User: The target is a bacterial DUF2007 domain-containing protein.

Target sequence: MFCPKCKSEYREGVYKCADCGVYLIDALPPKSEDDMRYVDMIEIFSTYNQGDIAFIKSVLDGEDIHYYFQDENTSKLIGVLHARLMVSVDEAARARELLQELGFL

Starting minibinder sequence: SRQMEVAMLRTFANQIMNRMKKVAKKRRFSGEDLRTTNAFMQEMRDYLERALKAGKSFNEIVDELIRILKRYFRFLIRVYRRKKNQ

This is the structural model for those sequences.
Amino acid sequence: MFCPKCKSEYREGVYKCADCGVYLIDALPPKSEDDMRYVDMIEIFSTYNQGDIAFIKSVLDGEDIHYYFQDENTSKLIGVLHARLMVSVDEAARARELLQELGFL
Amino acid sequence: SRQMEVAMLRTFANQIMNRMKKVAKKRRFSGEDLRTTNAFMQEMRDYLERALKAGKSFNEIVDELIRILKRYFRFLIRVYRRKKNQ
């Protein structure tokens, strides 16, 4: 698990950066123009529902919105207690609008 | 652990279909759009039962359920574009 702000790596079972207080992510984005799009990520939604996670991924992928689910297990359908949808501040308003249209918000 | 896999797959498919129902209600689907939504849900149910009986792997079933979901999303885009043009 990695901190998206300070880029520190943490062991499995750690969900929050001890230094920055932000939630950890499963993998850092590649070093590229795409790295800059993940820097200021905020939580806009959360769920225990694996079907809703898959649904939201399909929608956001189709709209080319950069996102990740914090605390999502990277293996299919295994062990998710509470997945947090993280979206960049630049795309958060559009992402919220999509979720509202679909009845998630 | 096959029993656990089956339970997880049924739960996953039901969660997706329940969201399809909620979208249809929220967007007030009727006529062809509602029939298409129901057809996608039925396709998921039918596929899941056939795939479980055939002993298909957990990962193969998840992948196909997601492929069906992606086709459903393409249908939603078409509905959105149609209504935007009205």
């Amino acid at each position: 698990m990695f901190c998206p702000k300070c880029k520190s790596e943490y062991r499995e079972g750690v969900y929050k950066c001890a230094d920055c207080g932000v939630y950890l992510i499963d993998a850092l984005p590649p070093k590229s123009e795409d790295d800059m799009r993940y820097v200021d990520m905020i939580e806009i939604f959360s769920t225990y529902n694996q079907g809703d996670i898959a649904f939201i991924k399909s929608v956001l992928d189709g709209e080319d919105i950069h996102y990740y689910f914090q605390d999502e297990n990277t293996s299919k359908l295994i062990g998710v207690l509470h997945a947090r949808l993280m979206v960049s501040v630049d795309e958060a308003a559009r992402a919220r609008e999509l979720l509202q249209e679909l009845g998630f918000l | 652990s096959r029993q656990m896999e089956v339970a997880m797959l049924r739960t996953f498919a039901n969660q997706i279909m329940n969201r399809m129902k909620k979208v249809a209600k929220k967007r007030r689907f009727s006529g062809e759009d509602l029939r298409t939504t129901n057809a996608f849900m039925q396709e998921m149910r039918d596929y899941l039962e056939r795939a479980l009986k055939a002993g298909k792997s957990f990962n193969e079933i998840v992948d196909e359920l997601i492929r069906i979901l992606k086709r459903y999303f393409r249908f939603l885009i078409r509905v959105y574009r149609r209504k935007k043009n009205q």

Model: Every structure and outcome here is a prediction, and none rests on a binding measurement.

User: Does swapping the binder's leucine 69 to tryptophan gain or lose affinity for the target?

Model: It loses a great deal of predicted affinity. Leu69, in the binder's third helix, rests against the target's Ala54 and Phe55. With tryptophan there, the binder cannot be placed reliably, which suggests that the double ring is too large for the space.

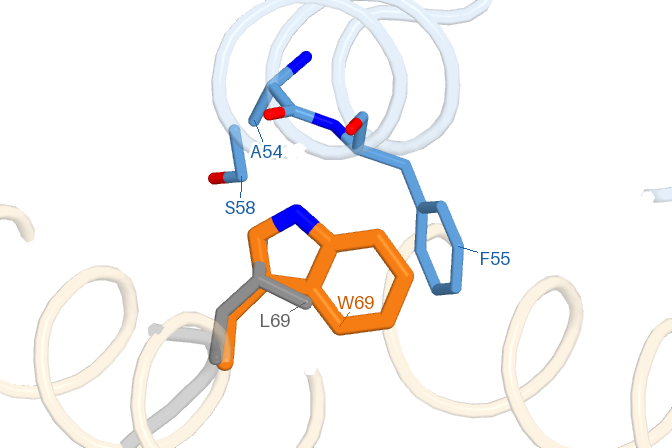
Binder leucine 69 to tryptophan, laid onto the earlier pose, with the old side chain in gray, the new one in orange and target Ala54, Phe55 and Ser58 in blue. In every panel, a dashed line is a polar contact in that particular model; the discussion ignores those that don't recur across predictions.

User: Is binding impaired by leucine 9 to valine?

Model: No, it is predicted to be roughly preserved, and the starting design remains the running best. Leu9, in the first helix, only grazes the target's Leu77, and the shorter valine has no lasting contact. The binder's Met8, Phe12 and Phe58 also let go of Leu77, so that residue appears to contribute little.

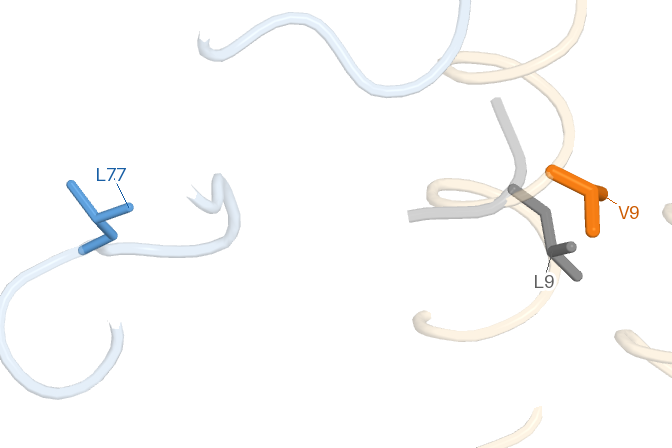
Binder leucine 9 to valine, shown with target Leu77.

User: Where does the phenylalanine 12 to valine variant land relative to the running best?

Model: Below it, in the predictions. From the first helix, Phe12 covers the target's Gln50, Gly51, Ala54 and Leu77, while the valine variant has no dependable bound arrangement. Glycine and alanine leave a shallow surface that a broad ring can lie across, and valine probably falls short of it.

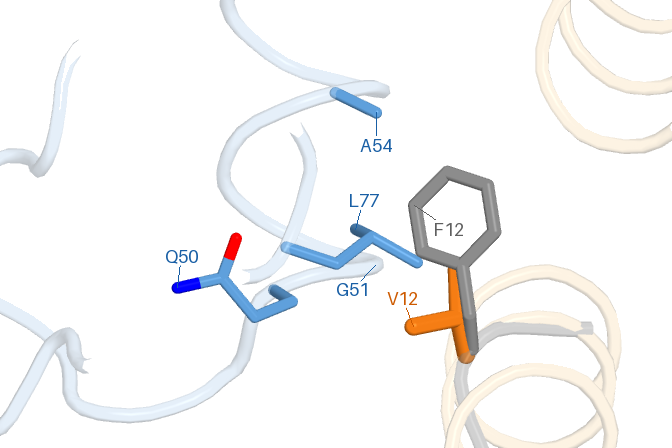
Binder phenylalanine 12 to valine, laid onto the earlier pose, with target Gln50, Gly51, Ala54 and Leu77.

User: Is glutamine 15 to leucine, with arginine 19 to lysine and aspartate 63 to threonine, a gain, a loss or neutral for binding?

Model: A large predicted loss. In the first helix, Gln15 touches the target's Asn49 and hydrogen bonds to the backbone of Gln50 and Gly51. The binder's Arg19, a turn along, forms a salt bridge with target Asp52, lies against Phe55 and Phe104, and hydrogen bonds to the Gly103 backbone. In the third helix, Asp63 pairs with target Lys76. The variant has no trustworthy placement, and the blame cannot be divided among its swaps.

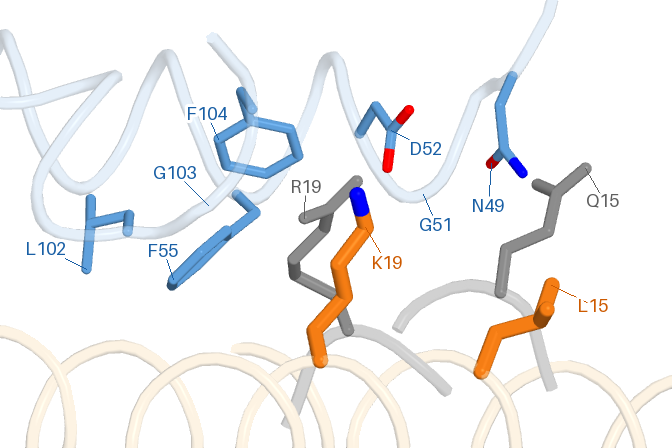
Binder arginine 19 to lysine and glutamine 15 to leucine, with target residues including Asn49, Gly51, Asp52, Phe55 and Phe104.

User: Does combining aspartate 63 to asparagine, isoleucine 77 to methionine and tyrosine 80 to arginine improve binding?

Model: Yes, predicted binding improves greatly, and this becomes the running best. All three sit in the third helix, where Ile77 and Tyr80 have no stable hold on the target. Arg80 now lies against the target's Glu101 and forms a salt bridge with it, while Met77 brushes target Glu63. The neutral Asn63 gives up the bridge to target Lys76, and the binder's Met8 leaves target Leu77. The new charge pair is a plausible contributor, but this variant does not isolate it.

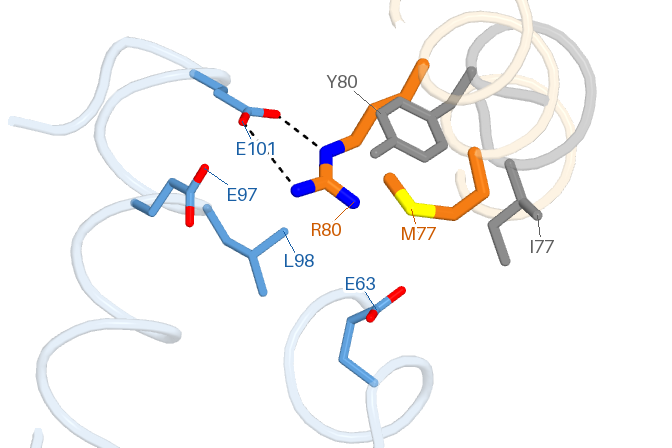
Binder tyrosine 80 to arginine and isoleucine 77 to methionine, with target Glu63, Glu97, Leu98 and Glu101.

User: On that design, does glutamine 15 to serine gain or lose affinity?

Model: It is predicted to lose affinity. Gln15 leans on the target's Asn49 and hydrogen bonds to the Gly51 backbone, whereas serine only hydrogen bonds to Asn49. Being polar seems insufficient here without the length to reach the target's backbone.

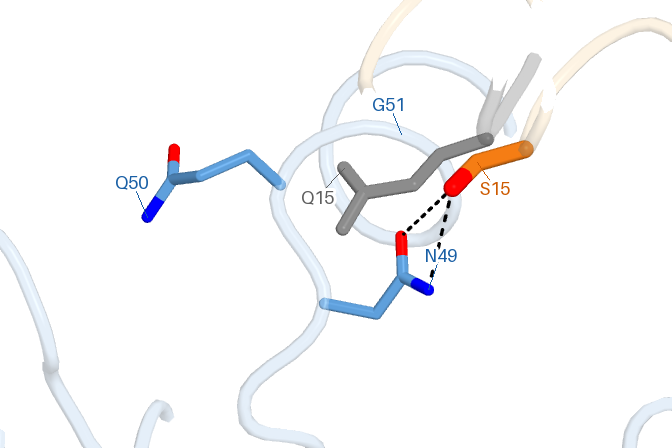
Binder glutamine 15 to serine, with target Asn49, Gln50 and Gly51.

User: Does tyrosine 72 to tryptophan impair binding?

Model: Yes, modelled binding is impaired. Either ring reaches from the third helix to the target's Phe55, but the neighbours change. The binder's Lys70 picks up target Ser58, while Leu69 loses target Ala54 and Phe73 loses target Gly62. The bigger ring may shift how the helix sits.

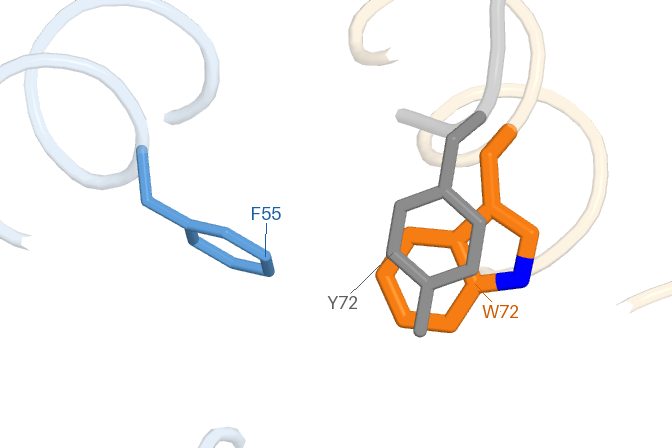
Binder tyrosine 72 to tryptophan, beside target Phe55.

User: Where does leucine 69 to tyrosine fall against the running best?

Model: Far below it, by prediction. Leu69 here nestles among the target's Ala54, Phe55 and Ser58, and with tyrosine no convincing complex emerges. As with tryptophan, the likely trouble is a rigid aromatic ring in a space suited to leucine.

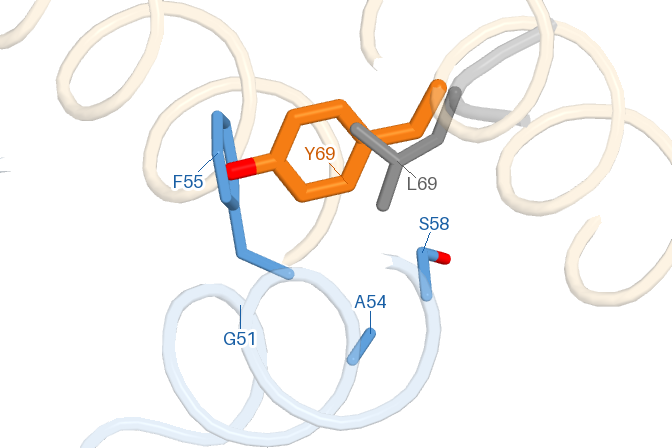
Binder leucine 69 to tyrosine, laid onto the earlier pose, with target Gly51, Ala54, Phe55 and Ser58.

User: Label arginine 80 to proline as a gain, a loss or neutral.

Model: A loss in computed binding. Arg80's packing and salt bridge with the target's Glu101 disappear, and proline makes no lasting contact. The binder's Arg81 takes over the bridge, apparently without making up the difference. Proline also tends to disrupt helices, so the cost may come from the backbone as well as the missing side chain.

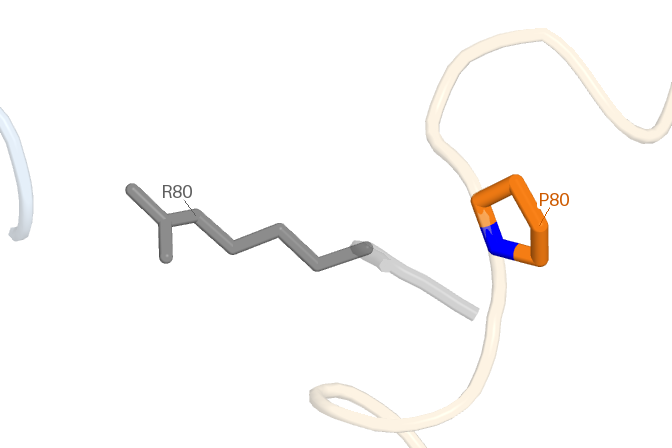
Binder arginine 80 to proline, with the old binder laid onto the new pose and no target residue near enough to draw.

User: Does arginine 19 to isoleucine improve binding?

Model: No, it makes predicted binding far worse. Arg19 ties together the target's Asp52, Phe55, Phe104 and Gly103 backbone, and with isoleucine the binder's position becomes uncertain. A short, branched hydrocarbon can supply neither the salt bridge nor the hydrogen bond, which probably accounts for part of the drop.

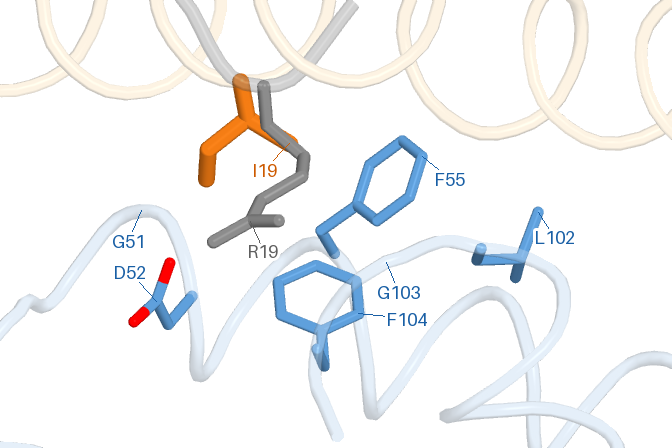
Binder arginine 19 to isoleucine, with target Gly51, Asp52, Phe55, Leu102, Gly103 and Phe104.

User: Tell me whether isoleucine 16 to leucine, arginine 19 to asparagine and lysine 26 to asparagine together gain or lose affinity.

Model: They lose heavily in predicted affinity. All lie in the first helix. Leu16 touches the target's Gly51 as isoleucine does. Asn19 still meets target Phe55 and Phe104, but its link to Asp52 is now a hydrogen bond instead of a salt bridge, and its backbone partner changes from Gly103 to Gly51. At binder position 26, contact with target Gly103 stays while a backbone hydrogen bond moves from Gln100 to Glu101. Losing the arginine is a reasonable suspect, though the swaps are not separated.

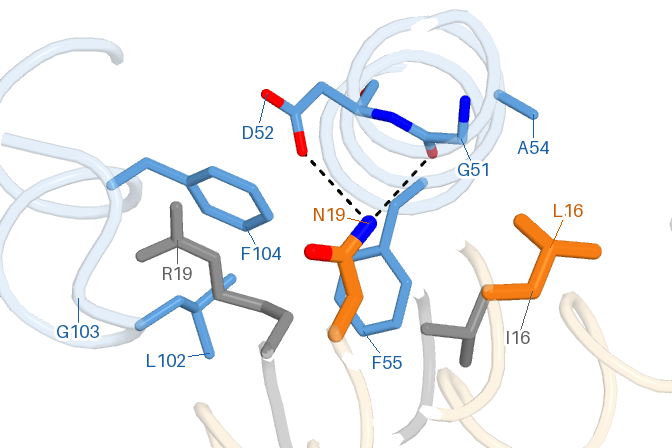
Binder arginine 19 to asparagine and isoleucine 16 to leucine, with target residues including Gly51, Asp52, Phe55 and Phe104.

User: Is binding impaired by arginine 27 to methionine?

Model: Not at all; it is predicted to be enhanced, and the swap joins the running best. Arg27, in the first helix, only skims the target's Glu101, and methionine skims both Glu101 and Leu102. The binder's Lys26 gains contact with target Leu102, while Arg19 loses its hydrogen bond to target Gly103. A nonpolar side chain may be a better neighbour for that leucine, but such light contacts do not fully explain the gain.

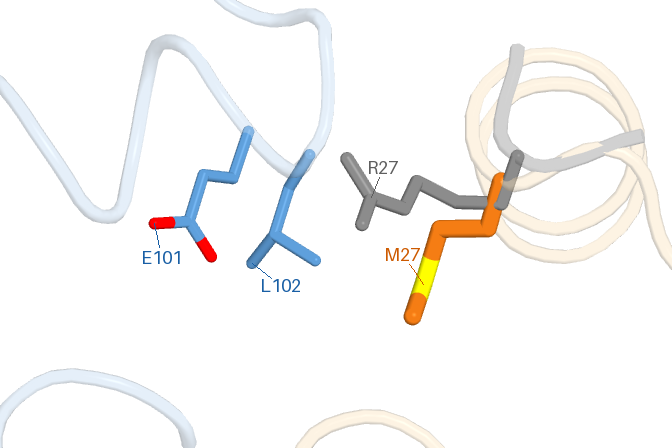
Binder arginine 27 to methionine, with target Glu101 and Leu102.

User: Where does arginine 19 to lysine, on its own, land relative to the running best?

Model: Far below it in predicted binding. Lysine keeps the salt bridge to the target's Asp52 and the contacts with Phe55 and Phe104, although the binder's Ile16 comes away from target Gly51. That seems too little to explain so large a drop. Arginine's flat guanidinium group may fit the aspartate and the rings in a way that lysine's small amine cannot.

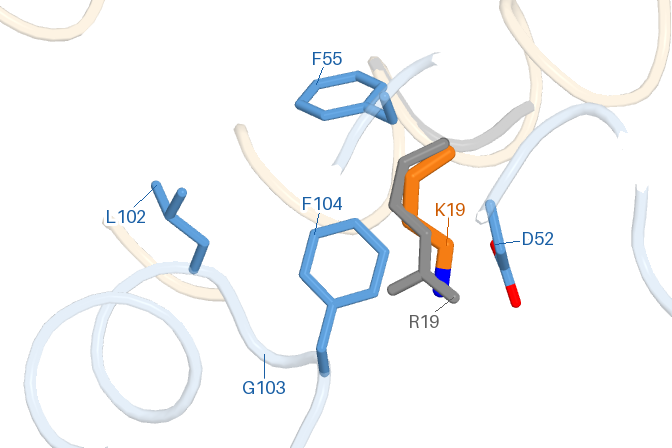
Binder arginine 19 to lysine, with target Asp52, Phe55, Leu102, Gly103 and Phe104.

User: With the binder's Met27 in place, is leucine 69 to tyrosine a gain, a loss or neutral?

Model: A large predicted loss again. Leucine fits against the target's Ala54, Phe55 and Ser58, while tyrosine leaves the complex without a reliable arrangement. The change on the first helix seems to do nothing to make room for a ring here.

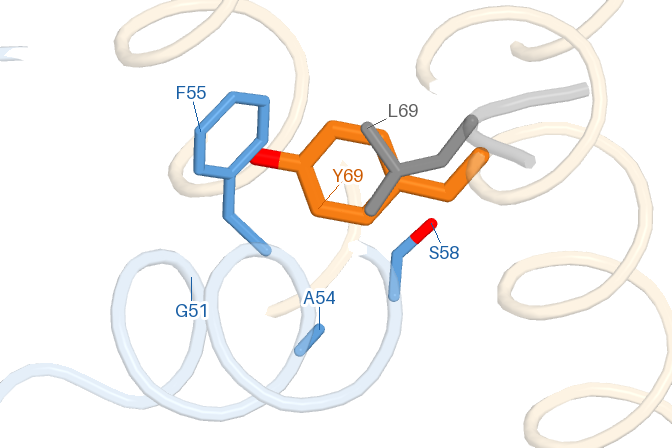
Binder leucine 69 to tyrosine, with target Gly51, Ala54, Phe55 and Ser58.

User: Does binding improve with arginine 19 to lysine, lysine 26 to glutamate and phenylalanine 73 to tyrosine?

Model: No, it is expected to be far worse. Lys19 retains arginine's partners, but Glu26 keeps only the target's Gly103 and loses Glu101 and Leu102, perhaps through repulsion between the glutamates. In the third helix, Tyr73 holds target Val59 and Gly62, loses Ser58 and adds a hydrogen bond to Glu63. Elsewhere, Phe58 gains target Lys76, Ile16 loses target Gly51 and Leu69 loses target Ser58. Lysine at 19 is very costly alone, so the other two swaps cannot be judged.

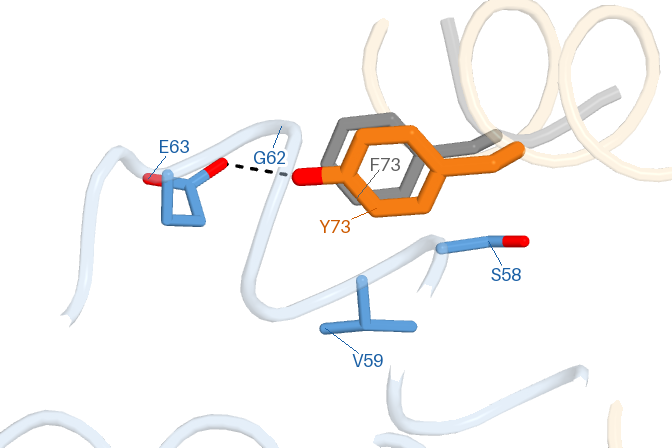
Binder phenylalanine 73 to tyrosine, with target Ser58, Val59, Gly62 and Glu63.

User: Does phenylalanine 73 to valine gain or lose affinity?

Model: It gains predicted affinity and becomes the running best. Phe73 lies over the target's Ser58, Val59 and Gly62, whereas valine sits against Phe55, Ser58 and Val59. The binder's Met77 now reaches target Leu102, Arg80 reaches target Leu98, and Gln15 hydrogen bonds to the target's Gln50 backbone, though Leu69 loses target Ser58. The smaller side chain may let the third helix settle closer to those target leucines.

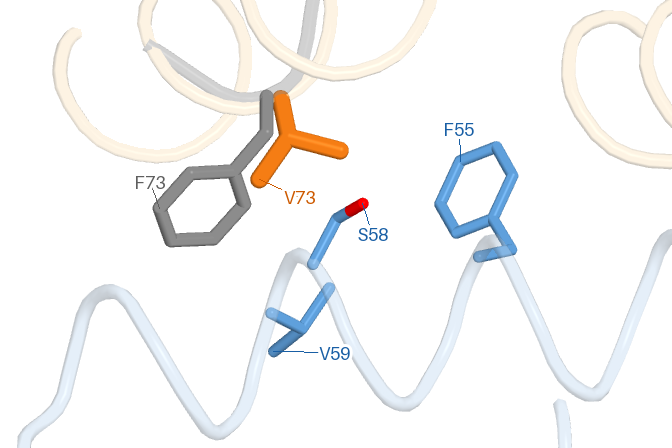
Binder phenylalanine 73 to valine, with the old binder laid onto the new pose and target Phe55, Ser58 and Val59 drawn.

User: Which design is best overall?

Model: The one carrying arginine 27 to methionine, aspartate 63 to asparagine, phenylalanine 73 to valine, isoleucine 77 to methionine and tyrosine 80 to arginine. It is predicted to bind far better than the starting design, and its interface is modelled with confidence.

Its sequence: SRQMEVAMLRTFANQIMNRMKKVAKKMRFSGEDLRTTNAFMQEMRDYLERALKAGKSFNEIVNELIRILKRYVRFLMRVRRRKKNQ

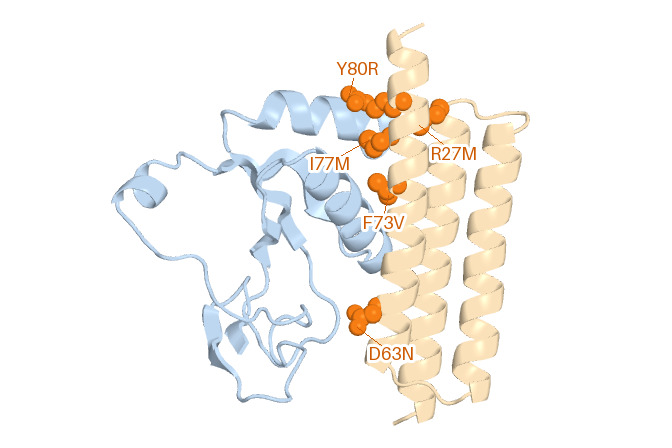
The whole final complex, with the target in pale blue, the binder in pale orange and side chains that differ from the start as orange spheres.

User: What does this target want from a binder?

Model: The predictions favor two helices gathered around the target's Phe55. On the first, they favor arginine specifically at 19, pairing with target Asp52 and lying against Phe55 and Phe104. They also favor a broad ring at 12 over target Gly51 and Ala54, and glutamine's reach at 15 for backbone hydrogen bonds. The binder's Ile16, Val23 and Lys26 complete this face, though none is varied alone, and methionine is preferred to arginine at 27.

On the third helix, they favor modest aliphatic side chains, leucine at 69 and valine at 73, with tyrosine at 72. The binder's Leu76 and Met77 give nonpolar cover to target Leu102. Positive charge suits the acidic edge, where Arg80 pairs with target Glu101, and Lys84 with target Glu97 and Glu101.

The predictions disfavor large aromatic rings at binder position 69, tryptophan at 72, shorter side chains at 12 and 15, proline at 80, and replacing Arg19, even with a lysine of the same charge.